Tuning a nanobody's interface with GrlR

The target is GrlR, a negative regulator of type III secretion in Enterobacterales: MKNGLYAVNFRSNNQDYGSGIVSVNNDAVNGGDFGFYYQGKFSGNQIKLSVRQFNSNAQSVFGPLNNFHLILSISDEGNNGYLLEGHVAENASFRLQVTAKKVADLTC

The starting binder is a 116-residue nanobody: QLQLVESGGGLVQAGGSMRLSCAASGTIDPYELGWHRQAPGKQRELVAKIRGLSILYDDSVKGRFTISRDNTKNTVYLQMNSLKVEDTAVYYCAALSIPDPPKEYWGQGTQVTVSS

Folding the sequences together gives this model.
């Protein structure tokens, strides 16, 4: 995945969850939304993304999980876009897609 | 300009269920989406919002209400179960852009009346 700042959009079971923001720098991914932050590092075309609550008033879109991992495989969609597909590591019945679109270069 | 139109409100008995819909005039993908309500004589209050992997519900509706969105239909939903008389209000759909400058878009509202 190319270095940059990305808008990421999550969806599962024909439901859209909405946008978060991530930075990508040398395969390291760091980002979040209003309730959870995400961290991981690509190994080839796969990432295990840690998702952790920082706002105790927010719940995850997966319900009872406040601290979980996403196992995702990436494909290049062209035009600074990527598709990621996978599942929640702690419950594989929670499958999801993530679309990522580059919105800016990193400042450093 | 994003326009939001709510539908699905009406009269329902306590303990009943109702689903509100909010149709947007354009893409909702970049927005934080939410539902707010205003009961008679009260200030407008947040009911639920969704962005990224996060959902937030007001404590009074947790476990009874579910927010969801369908970006391909530019629509946001509120499923309301186990309705109480206290849920009687005008319900407004809202979309919030990432700030700089922040923009809020609001629907006209839909009335929900819960009878005992």
């Amino acid at each position: 995945m190319k270095n940059g700042l990305y808008a990421v959009n999550f969806r599962s079971n024909n439901q859209d969850y909405g946008s978060g923001i991530v930075s990508v720098n040398n395969d390291a991914v760091n980002g979040g939304d209003f309730g959870f932050y995400y961290q991981g590092k690509f190994s080839g075309n796969q990432i295990k993304l840690s998702v952790r609550q920082f706002n105790s008033n927010a719940q995850s879109v997966f319900g009872p999980l406040n601290n979980f991992h996403l196992i995702l495989s990436i494909s290049d969609e062209g035009n600074n876009g990527y598709l990621l597909e996978g599942h929640v590591a702690e419950n594989a019945s929670f499958r999801l897609q993530v679309t990522a679109k580059k919105v800016a270069d990193l400042t450093c | 300009q994003l326009q939001l139109v709510e539908s699905g409100g009406g009269l329902v008995q306590a303990g009943g269920s109702m689903r509100l819909s909010c149709a947007a005039s354009g893409t909702i993908d970049p927005y934080e989406l939410g539902w707010h309500r205003q009961a008679p004589g009260k200030q407008r209050e947040l009911v639920a919002k969704i962005r990224g992997l996060s959902i937030l519900y007001d404590d009074s509706v947790k476990g009874r209400f579910t927010i969801s969105r369908d970006n391909t239909k530019n629509t946001v939903y509120l499923q309301m179960n186990s309705l109480k008389v206290e849920d009687t209000a005008v319900y407004y759909c809202a979309a919030l852009s990432i700030p700089d400058p922040p923009k809020e878009y609001w629907g006209q509202g839909t009335q929900v009346t819960v009878s005992s």

The site on GrlR comprises a strand from Tyr17 to Ile21, a loop carrying Asp33 and Phe34, another loop from Asn55 to Phe62, and a hydrophobic cluster of Phe10, Tyr38, Val51 and Val61. The nanobody meets it mainly through CDR2, with CDR1 and framework residues 69 to 71 alongside. Numbering is sequential along each chain and follows no antibody scheme.

Every structure and binding effect described here is computed, not measured. Each variant is built on, and compared with, the best design so far, called the working design. Swaps are always in the nanobody.

The first variant pairs Lys49→Tyr with Gly52→Leu. Lys49 rests against the target's Phe34, and Gly52 makes a backbone hydrogen bond with its Ser19. The pair is predicted to impair binding and is dropped. Tyr49 only grazes Phe34. Leu52 presses against GrlR's Phe10, Ser19, Gly20 and Asp33, and its backbone bond moves to Tyr17, which the binder's Ile50 no longer touches. Added bulk may push the loop out of register.

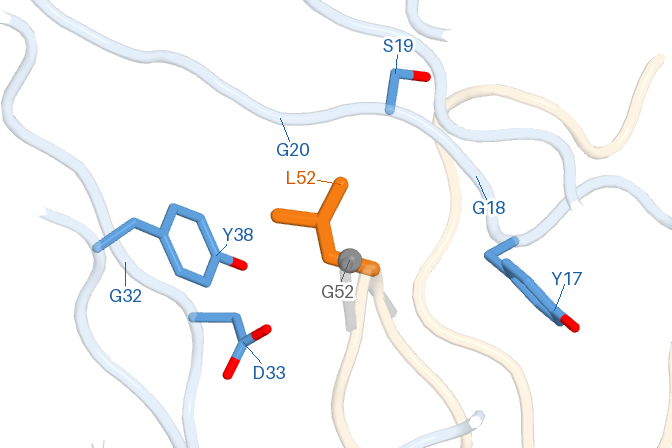
Gly52→Leu near Tyr17, Ser19 and Asp33, with the old side chain gray, the new one orange and target residues blue. Throughout, dashed lines are the polar contacts of just the one model drawn; some don't hold up in repeat predictions, and the text doesn't count them.

Next come Pro30→Asp and Arg51→Ser. Pro30 just brushes the target's Ser19, while Arg51 bonds to that serine's backbone and lies against both it and Phe34. Binding is predicted to improve, and this becomes the working design. Asp30 hydrogen-bonds to GrlR's Asn9, Ser51 keeps the Ser19 bond, and the binder's Gly52 and Arg69 gain bonds to the target strand. A new polar contact and a smaller residue at 51 may both help seat the loops.

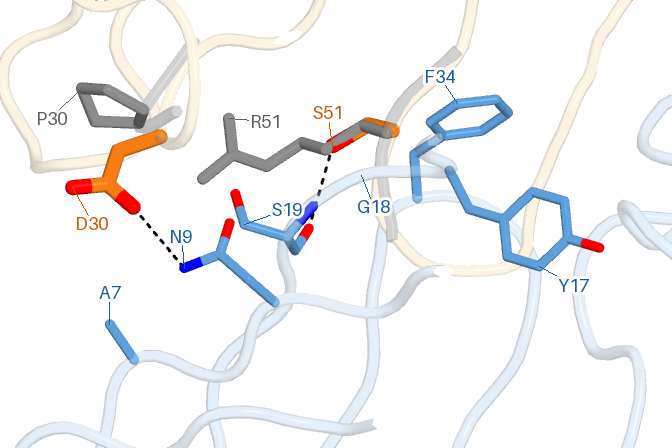
Arg51→Ser and Pro30→Asp beside the target's Asn9, Ser19 and Phe34.

Lys49→Thr and Ile50→His replace residues that lean on GrlR's Phe34 and Tyr17, respectively. They are predicted to impair binding and are not kept. Thr49 has no lasting partner, His50 only skims the target's Gln15, Asp16 and Gly18, and the binder's Asp30 and Ser51 lose their bonds to Asn9 and Ser19. Lost contact with the aromatic rings is a likely cause.

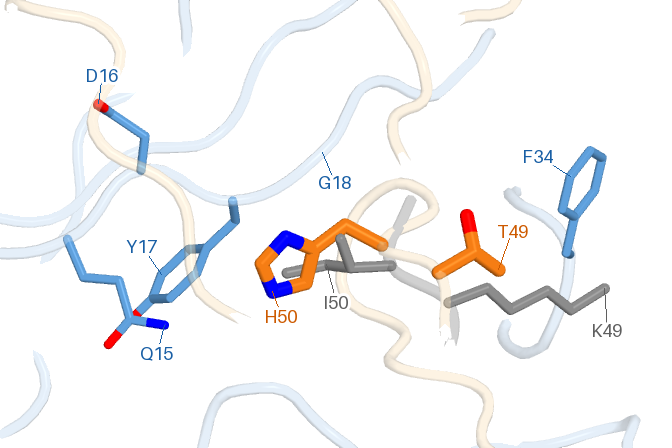
Ile50→His and Lys49→Thr near the target's Asp16, Tyr17 and Phe34.

Leu33→Val changes a residue with no regular target contact, and Ser51→Asn changes one that bonds to GrlR's Ser19 backbone and touches Phe34. This variant is predicted to improve binding greatly, and both swaps are carried forward. Asn51 keeps the serine's contacts and Val33 stays off the target. The binder's Arg69 gains a backbone bond with Asp16, while Gly52 loses one with Gly18. These contacts do not explain so large a gain, though Val33 might alter the nanobody's internal packing.

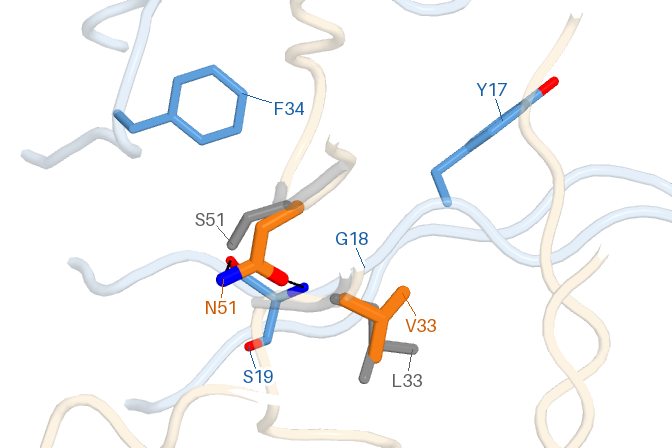
Ser51→Asn and Leu33→Val, with the target's Tyr17, Ser19 and Phe34.

In CDR3, Ile98→Val and Pro99→Thr replace residues that have no consistent hold on GrlR. Predicted binding is essentially unchanged, so the working design stands. The new residues do not engage the target either, which probably accounts for the flat result, although the binder's Asp30 gains a bond to GrlR's Ser19.

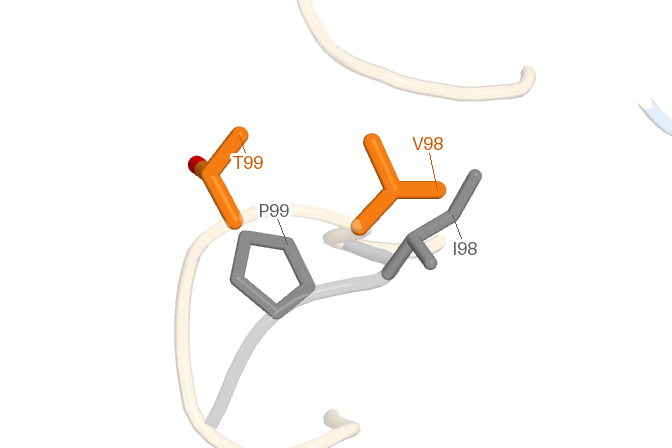
Ile98→Val and Pro99→Thr, with no target residue near enough to draw.

Asn51→Asp, Gly52→Ala and Leu53→Thr alter the middle of CDR2. The first two positions bond to the target's Ser19, and Leu53 reaches into its hydrophobic cluster. Together they are predicted to impair binding severely and are discarded. The model cannot place this variant reliably, so its contacts are unknown. A polar threonine in the cluster, a charge near GrlR's Asp33 or crowding at 52 could each contribute.

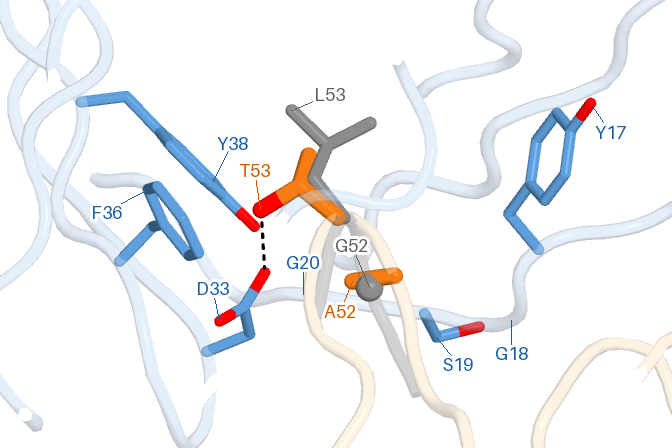
Leu53→Thr and Gly52→Ala near the target's Ser19, Asp33 and Tyr38.

Another variant combines Asp30→Asn and Asn51→Gly. Asp30 bonds to the target's Asn9, and Asn51 engages Ser19 and Phe34. The prediction is impaired binding, and neither swap stays. Asn30 preserves its bond, but Gly51 makes only glancing contacts, and the binder's Arg69 loses its backbone bond with Asp16. Glycine has no side chain to bond with Ser19, which may explain the loss.

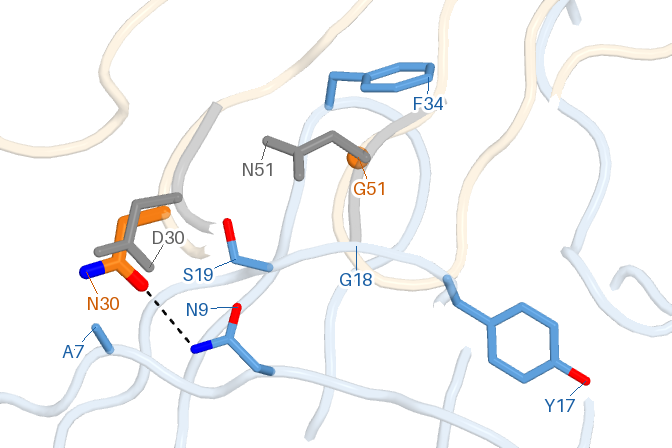
Asn51→Gly and Asp30→Asn beside the target's Asn9, Ser19 and Phe34.

Asp29→Ser comes with Asn51→Ser. Asp29 lies loosely by GrlR's Asn9 and Ser19, and Asn51 again meets Ser19 and Phe34. These swaps are predicted to impair binding and are set aside. Ser29 forms a backbone bond to Ser19, and Ser51 retains the asparagine's contacts, so the interface offers no clear explanation.

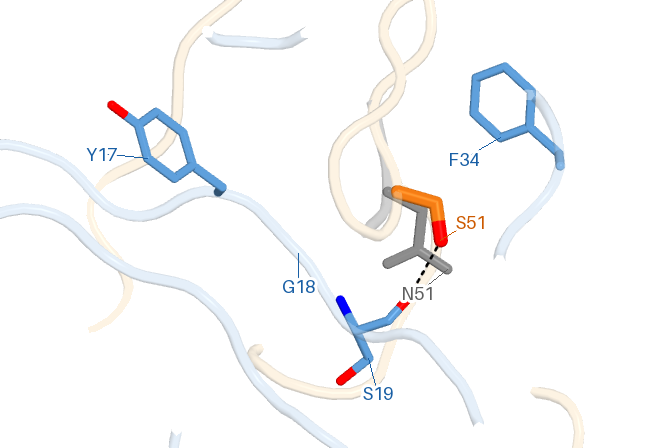
Asn51→Ser among the target's Tyr17, Gly18, Ser19 and Phe34.

Asp30→Phe and Asn51→Leu put hydrophobic groups where polar ones bond to the target's Asn9 and Ser19. A large impairment of binding is predicted, leaving the working design as it is. Phe30 lies against GrlR's Ala7, Asn9 and Ser19, and Leu51 against Phe34, but neither side chain can form those hydrogen bonds. Covering polar groups without satisfying them is probably costly.

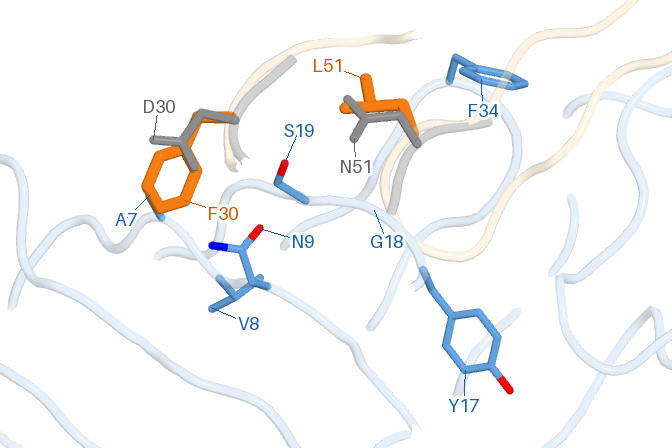
Asn51→Leu and Asp30→Phe near the target's Ala7, Asn9, Ser19 and Phe34.

Lys49→Phe and Leu53→Ile change the residues that meet GrlR's Phe34 and its hydrophobic cluster. The pair is predicted to impair binding sharply and is dropped. Phe49 still touches Phe34, and Ile53 keeps its backbone bonds while also reaching the target's Phe36 and Phe68. The contacts do not account for the result. Isoleucine's branch near the backbone might fit poorly, or the lysine's charge might matter.

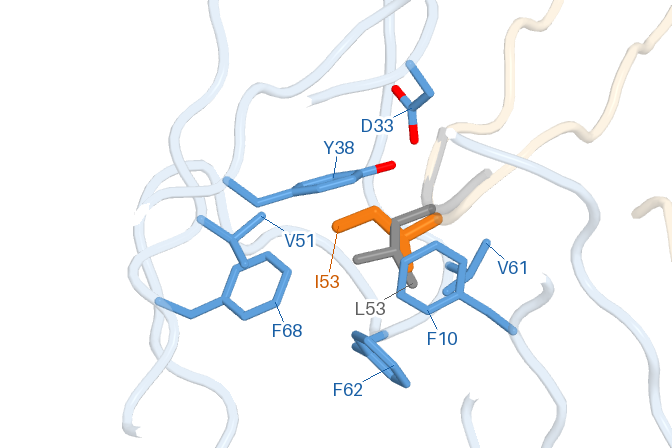
Leu53→Ile among the target's Phe10, Tyr38, Val51, Val61 and Phe68.

Asn51→Ser, Ile98→Val and Pro99→Thr now appear together. Asn51 contacts the target's Ser19 and Phe34, while the CDR3 pair has no stable partner. The combination is predicted to improve binding and becomes the working design. Ser51 keeps those contacts, Val98 settles against GrlR's Ile21, and the binder's Asp29 and Asp30 gain bonds to Ser19. Since the CDR3 swaps alone are neutral, the serine appears to help in this setting, perhaps by letting CDR3 approach.

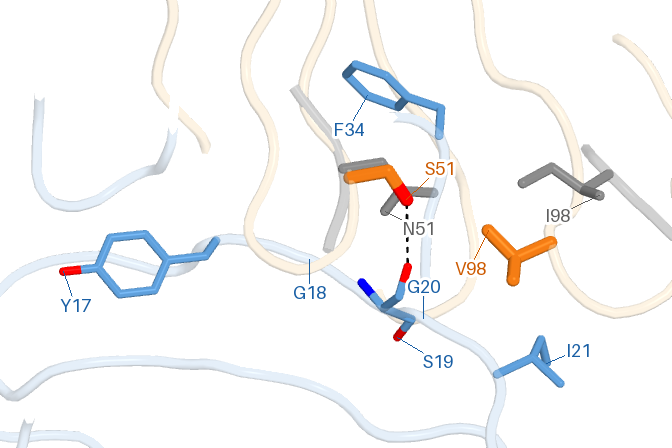
Asn51→Ser and Ile98→Val beside the target's Ser19, Ile21 and Phe34.

Glu32→Leu and Thr99→Val follow. Glu32 lies against the target's Phe34, and Thr99 skims its Ala7, Ile21 and Val103. Binding is predicted to stay about level, and the swaps are not adopted. Both new residues reproduce the old contacts, suggesting that the polar groups at these positions contribute little.

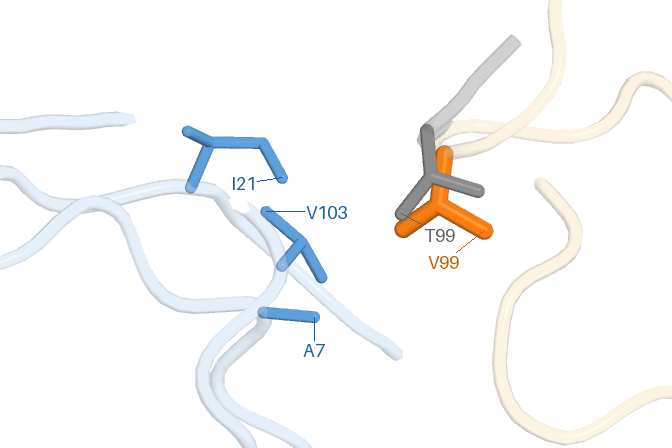
Thr99→Val near the target's Ala7, Ile21 and Val103.

Asp29→Tyr is paired with Leu56→Val. The Asp29 backbone bonds to GrlR's Asn9 and Ser19, and Leu56 rests on its Phe34 and Asn57. This variant is predicted to impair binding markedly and is discarded. Tyr29 leans on Asn9 and bonds to the target's Thr99, while Val56 trades Asn57 for Ala58. The binder's Asp30 and Val98 let go of Ser19 and Ile21, so the new contacts may come at the price of displacing others.

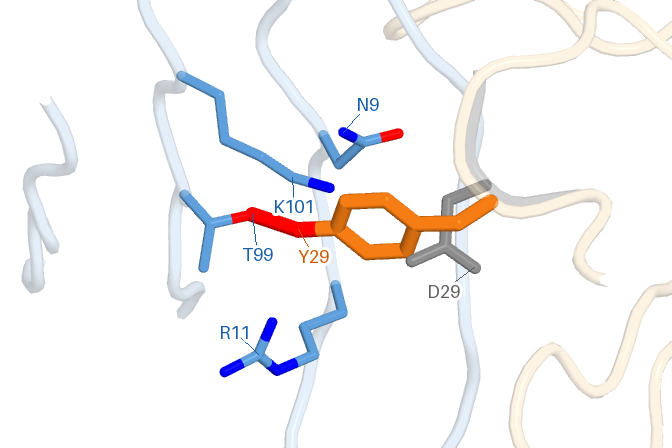
Asp29→Tyr with the target's Asn9, Arg11, Thr99 and Lys101.

Asp30→Ser, Leu56→Thr and Tyr57→Phe span two loops. On the target, Asp30 bonds to Ser19, Leu56 meets Phe34 and Asn57, and Tyr57 lies along Gln59. Strongly impaired binding is predicted, and none is kept. Phe57 preserves its contact, but Ser30 loses the hydrogen bond, Thr56 touches only Phe34, and the binder's Val98 leaves Ile21. The shorter side chains at 30 and 56 may lack the necessary reach.

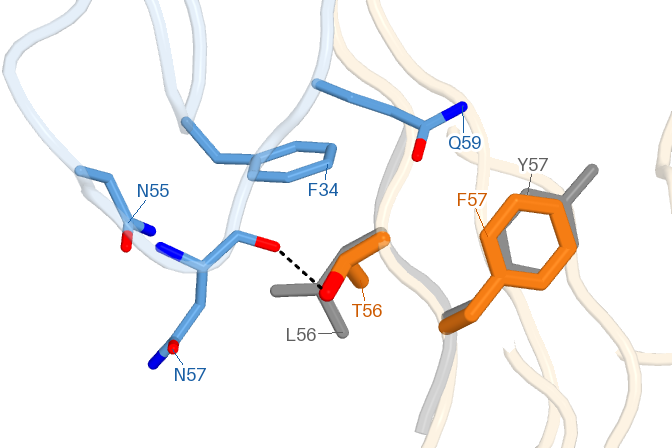
Leu56→Thr and Tyr57→Phe beside the target's Phe34, Asn57 and Gln59.

Lys49→Gly, Leu56→Asp and Tyr57→Ala replace side chains that cover GrlR's Phe34, Asn57 and Gln59. They are predicted to impair binding greatly, so the working design holds. Gly49 and Ala57 fall out of contact, and Asp56 sets a carboxylate against the Phe34 ring. Stripping away contact surface and adding charge beside an aromatic residue are both plausible costs.

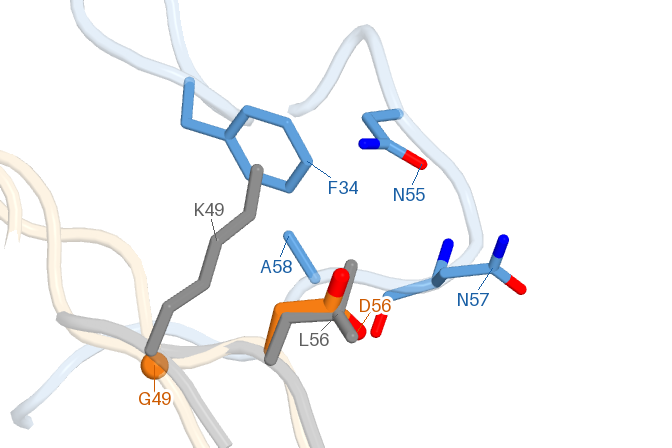
Leu56→Asp and Lys49→Gly near the target's Phe34, Asn55 and Asn57.

Ser51→Arg restores the starting residue and is joined by Ile55→Val. Ser51 engages the target's Ser19 and Phe34, while Ile55 touches Val61 and pairs with the Gln59 backbone. The model predicts heavily impaired binding, and the variant is dropped. The hydrogen bonds at both positions survive, but Val55 no longer reaches Val61 and the binder's Val98 loses Ile21. Valine may be too short, and arginine may hold CDR3 away.

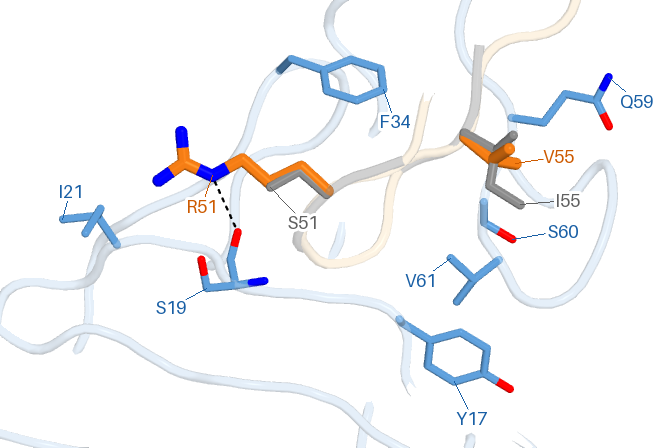
Ser51→Arg and Ile55→Val with the target's Ser19, Phe34, Gln59 and Val61.

Gly52→Arg and Ser54→Lys bring positive charge into CDR2. Gly52 pairs with GrlR's Ser19 backbone, and Ser54 bonds to its Asp33 and the backbone of Gly35 and Phe36. The swaps are predicted to impair binding severely and are not retained. No dependable bound arrangement emerges. Such long side chains probably cannot fit here, even with an acidic target residue nearby.

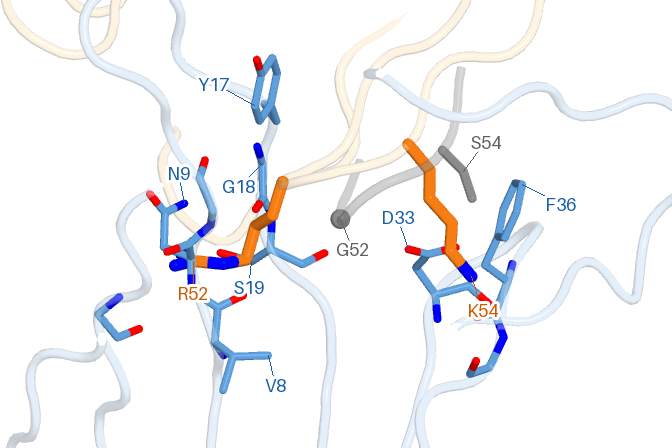
Gly52→Arg and Ser54→Lys, laid onto the earlier design's pose, near the target's Phe10, Ser19, Asp33 and Phe36.

Leu56→Glu, Val98→Leu and Thr99→Met come as a set. Leu56 touches the target's Phe34 and Asn57, Val98 meets Ile21, and Thr99 sits at the fringe of the site. They are predicted to impair binding and are left behind. Glu56 keeps the leucine's partners, but Leu98 disengages, Met99 only brushes GrlR's Ala7, and CDR1 loses its bonds to Ser19. Larger CDR3 residues may fit less well beside Ile21.

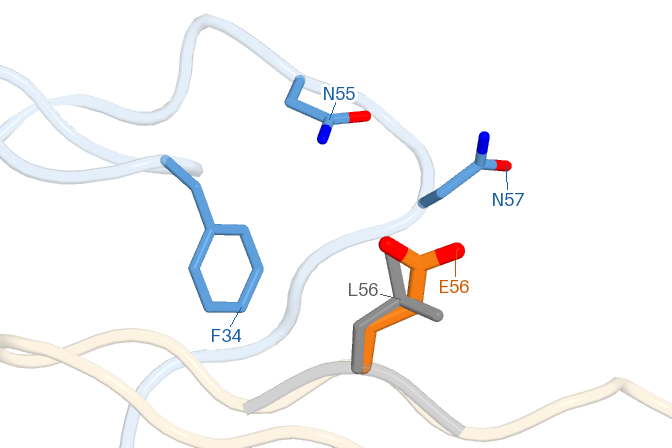
Leu56→Glu beside the target's Phe34, Asn55 and Asn57.

Asp29→Tyr returns alongside Lys49→Val. Asp29 bonds through its backbone to GrlR's Asn9 and Ser19, and Lys49 lies on Phe34. A steep impairment of binding is predicted, and the working design is unchanged. Tyr29 again meets the target's Asn9 and Thr99, Val49 loses Phe34, and the binder's Asp30 and Ser51 give up their bonds to Ser19. Either swap could be unsettling the fit along the strand.

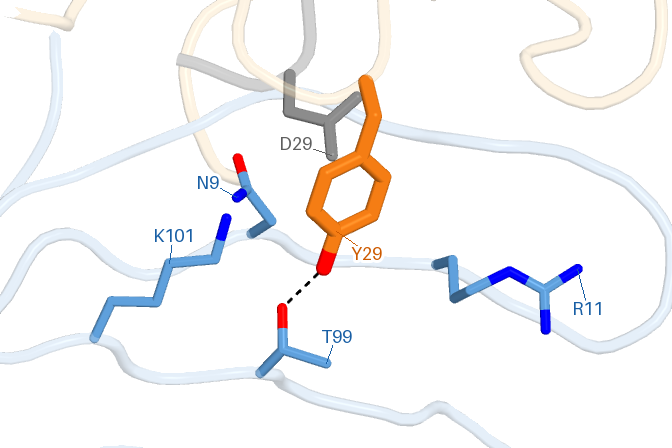
Asp29→Tyr near the target's Asn9, Arg11, Thr99 and Lys101.

The best design overall carries Pro30→Asp, Leu33→Val, Arg51→Ser, Ile98→Val and Pro99→Thr. Together these are predicted to improve binding greatly over the start, and the interface is modelled with confidence. Its sequence is: QLQLVESGGGLVQAGGSMRLSCAASGTIDDYEVGWHRQAPGKQRELVAKISGLSILYDDSVKGRFTISRDNTKNTVYLQMNSLKVEDTAVYYCAALSVTDPPKEYWGQGTQVTVSS

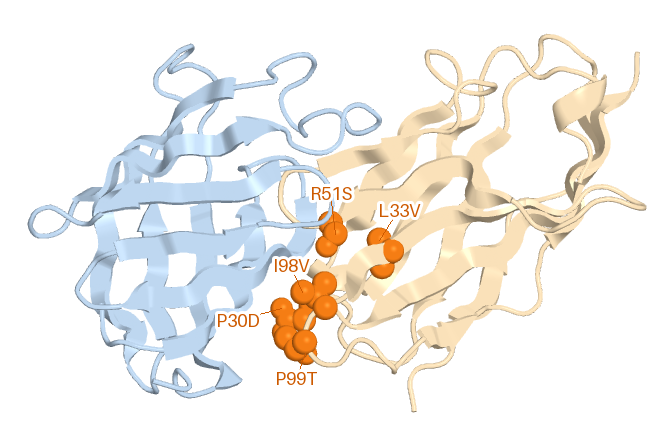
The whole final complex, with GrlR pale blue, the nanobody pale orange and side chains that differ from the start as orange spheres.

The predictions favor a binder anchored by CDR2. Its Leu53 fills GrlR's hydrophobic cluster, Gly52 lies close enough to the strand for backbone pairing, and the small, polar Ser54 bonds into the Asp33 loop. Around them, the binder's Lys49 and Leu56 flank Phe34, while Ile50, Ile55 and Tyr57 cover the target's Tyr17, Val61 and Gln59. Every variant that changes one of these binder residues is predicted to bind less well, although none is changed alone. Framework residues Arg69 and Asn71 add contact around the target's Asp16 and remain untested.

Along the strand, the predictions favor compact hydrogen-bonding side chains: aspartate at binder position 30, and serine or asparagine at 51, depending on CDR3. A modest hydrophobic residue at 98 suits the target's Ile21, and valine at binder position 33 accompanies a large predicted gain without a steady contact of its own. Positions 32 and 99 appear to tolerate nonpolar replacements of similar size. The swaps to avoid are those found in variants with weaker predicted binding: bulk at 29, 52 or 54, loss of the polar groups at 30 and 51, and shorter or acidic side chains at 49 and 56. Added contacts alone are a poor guide, since several variants gain them while predicted binding falls.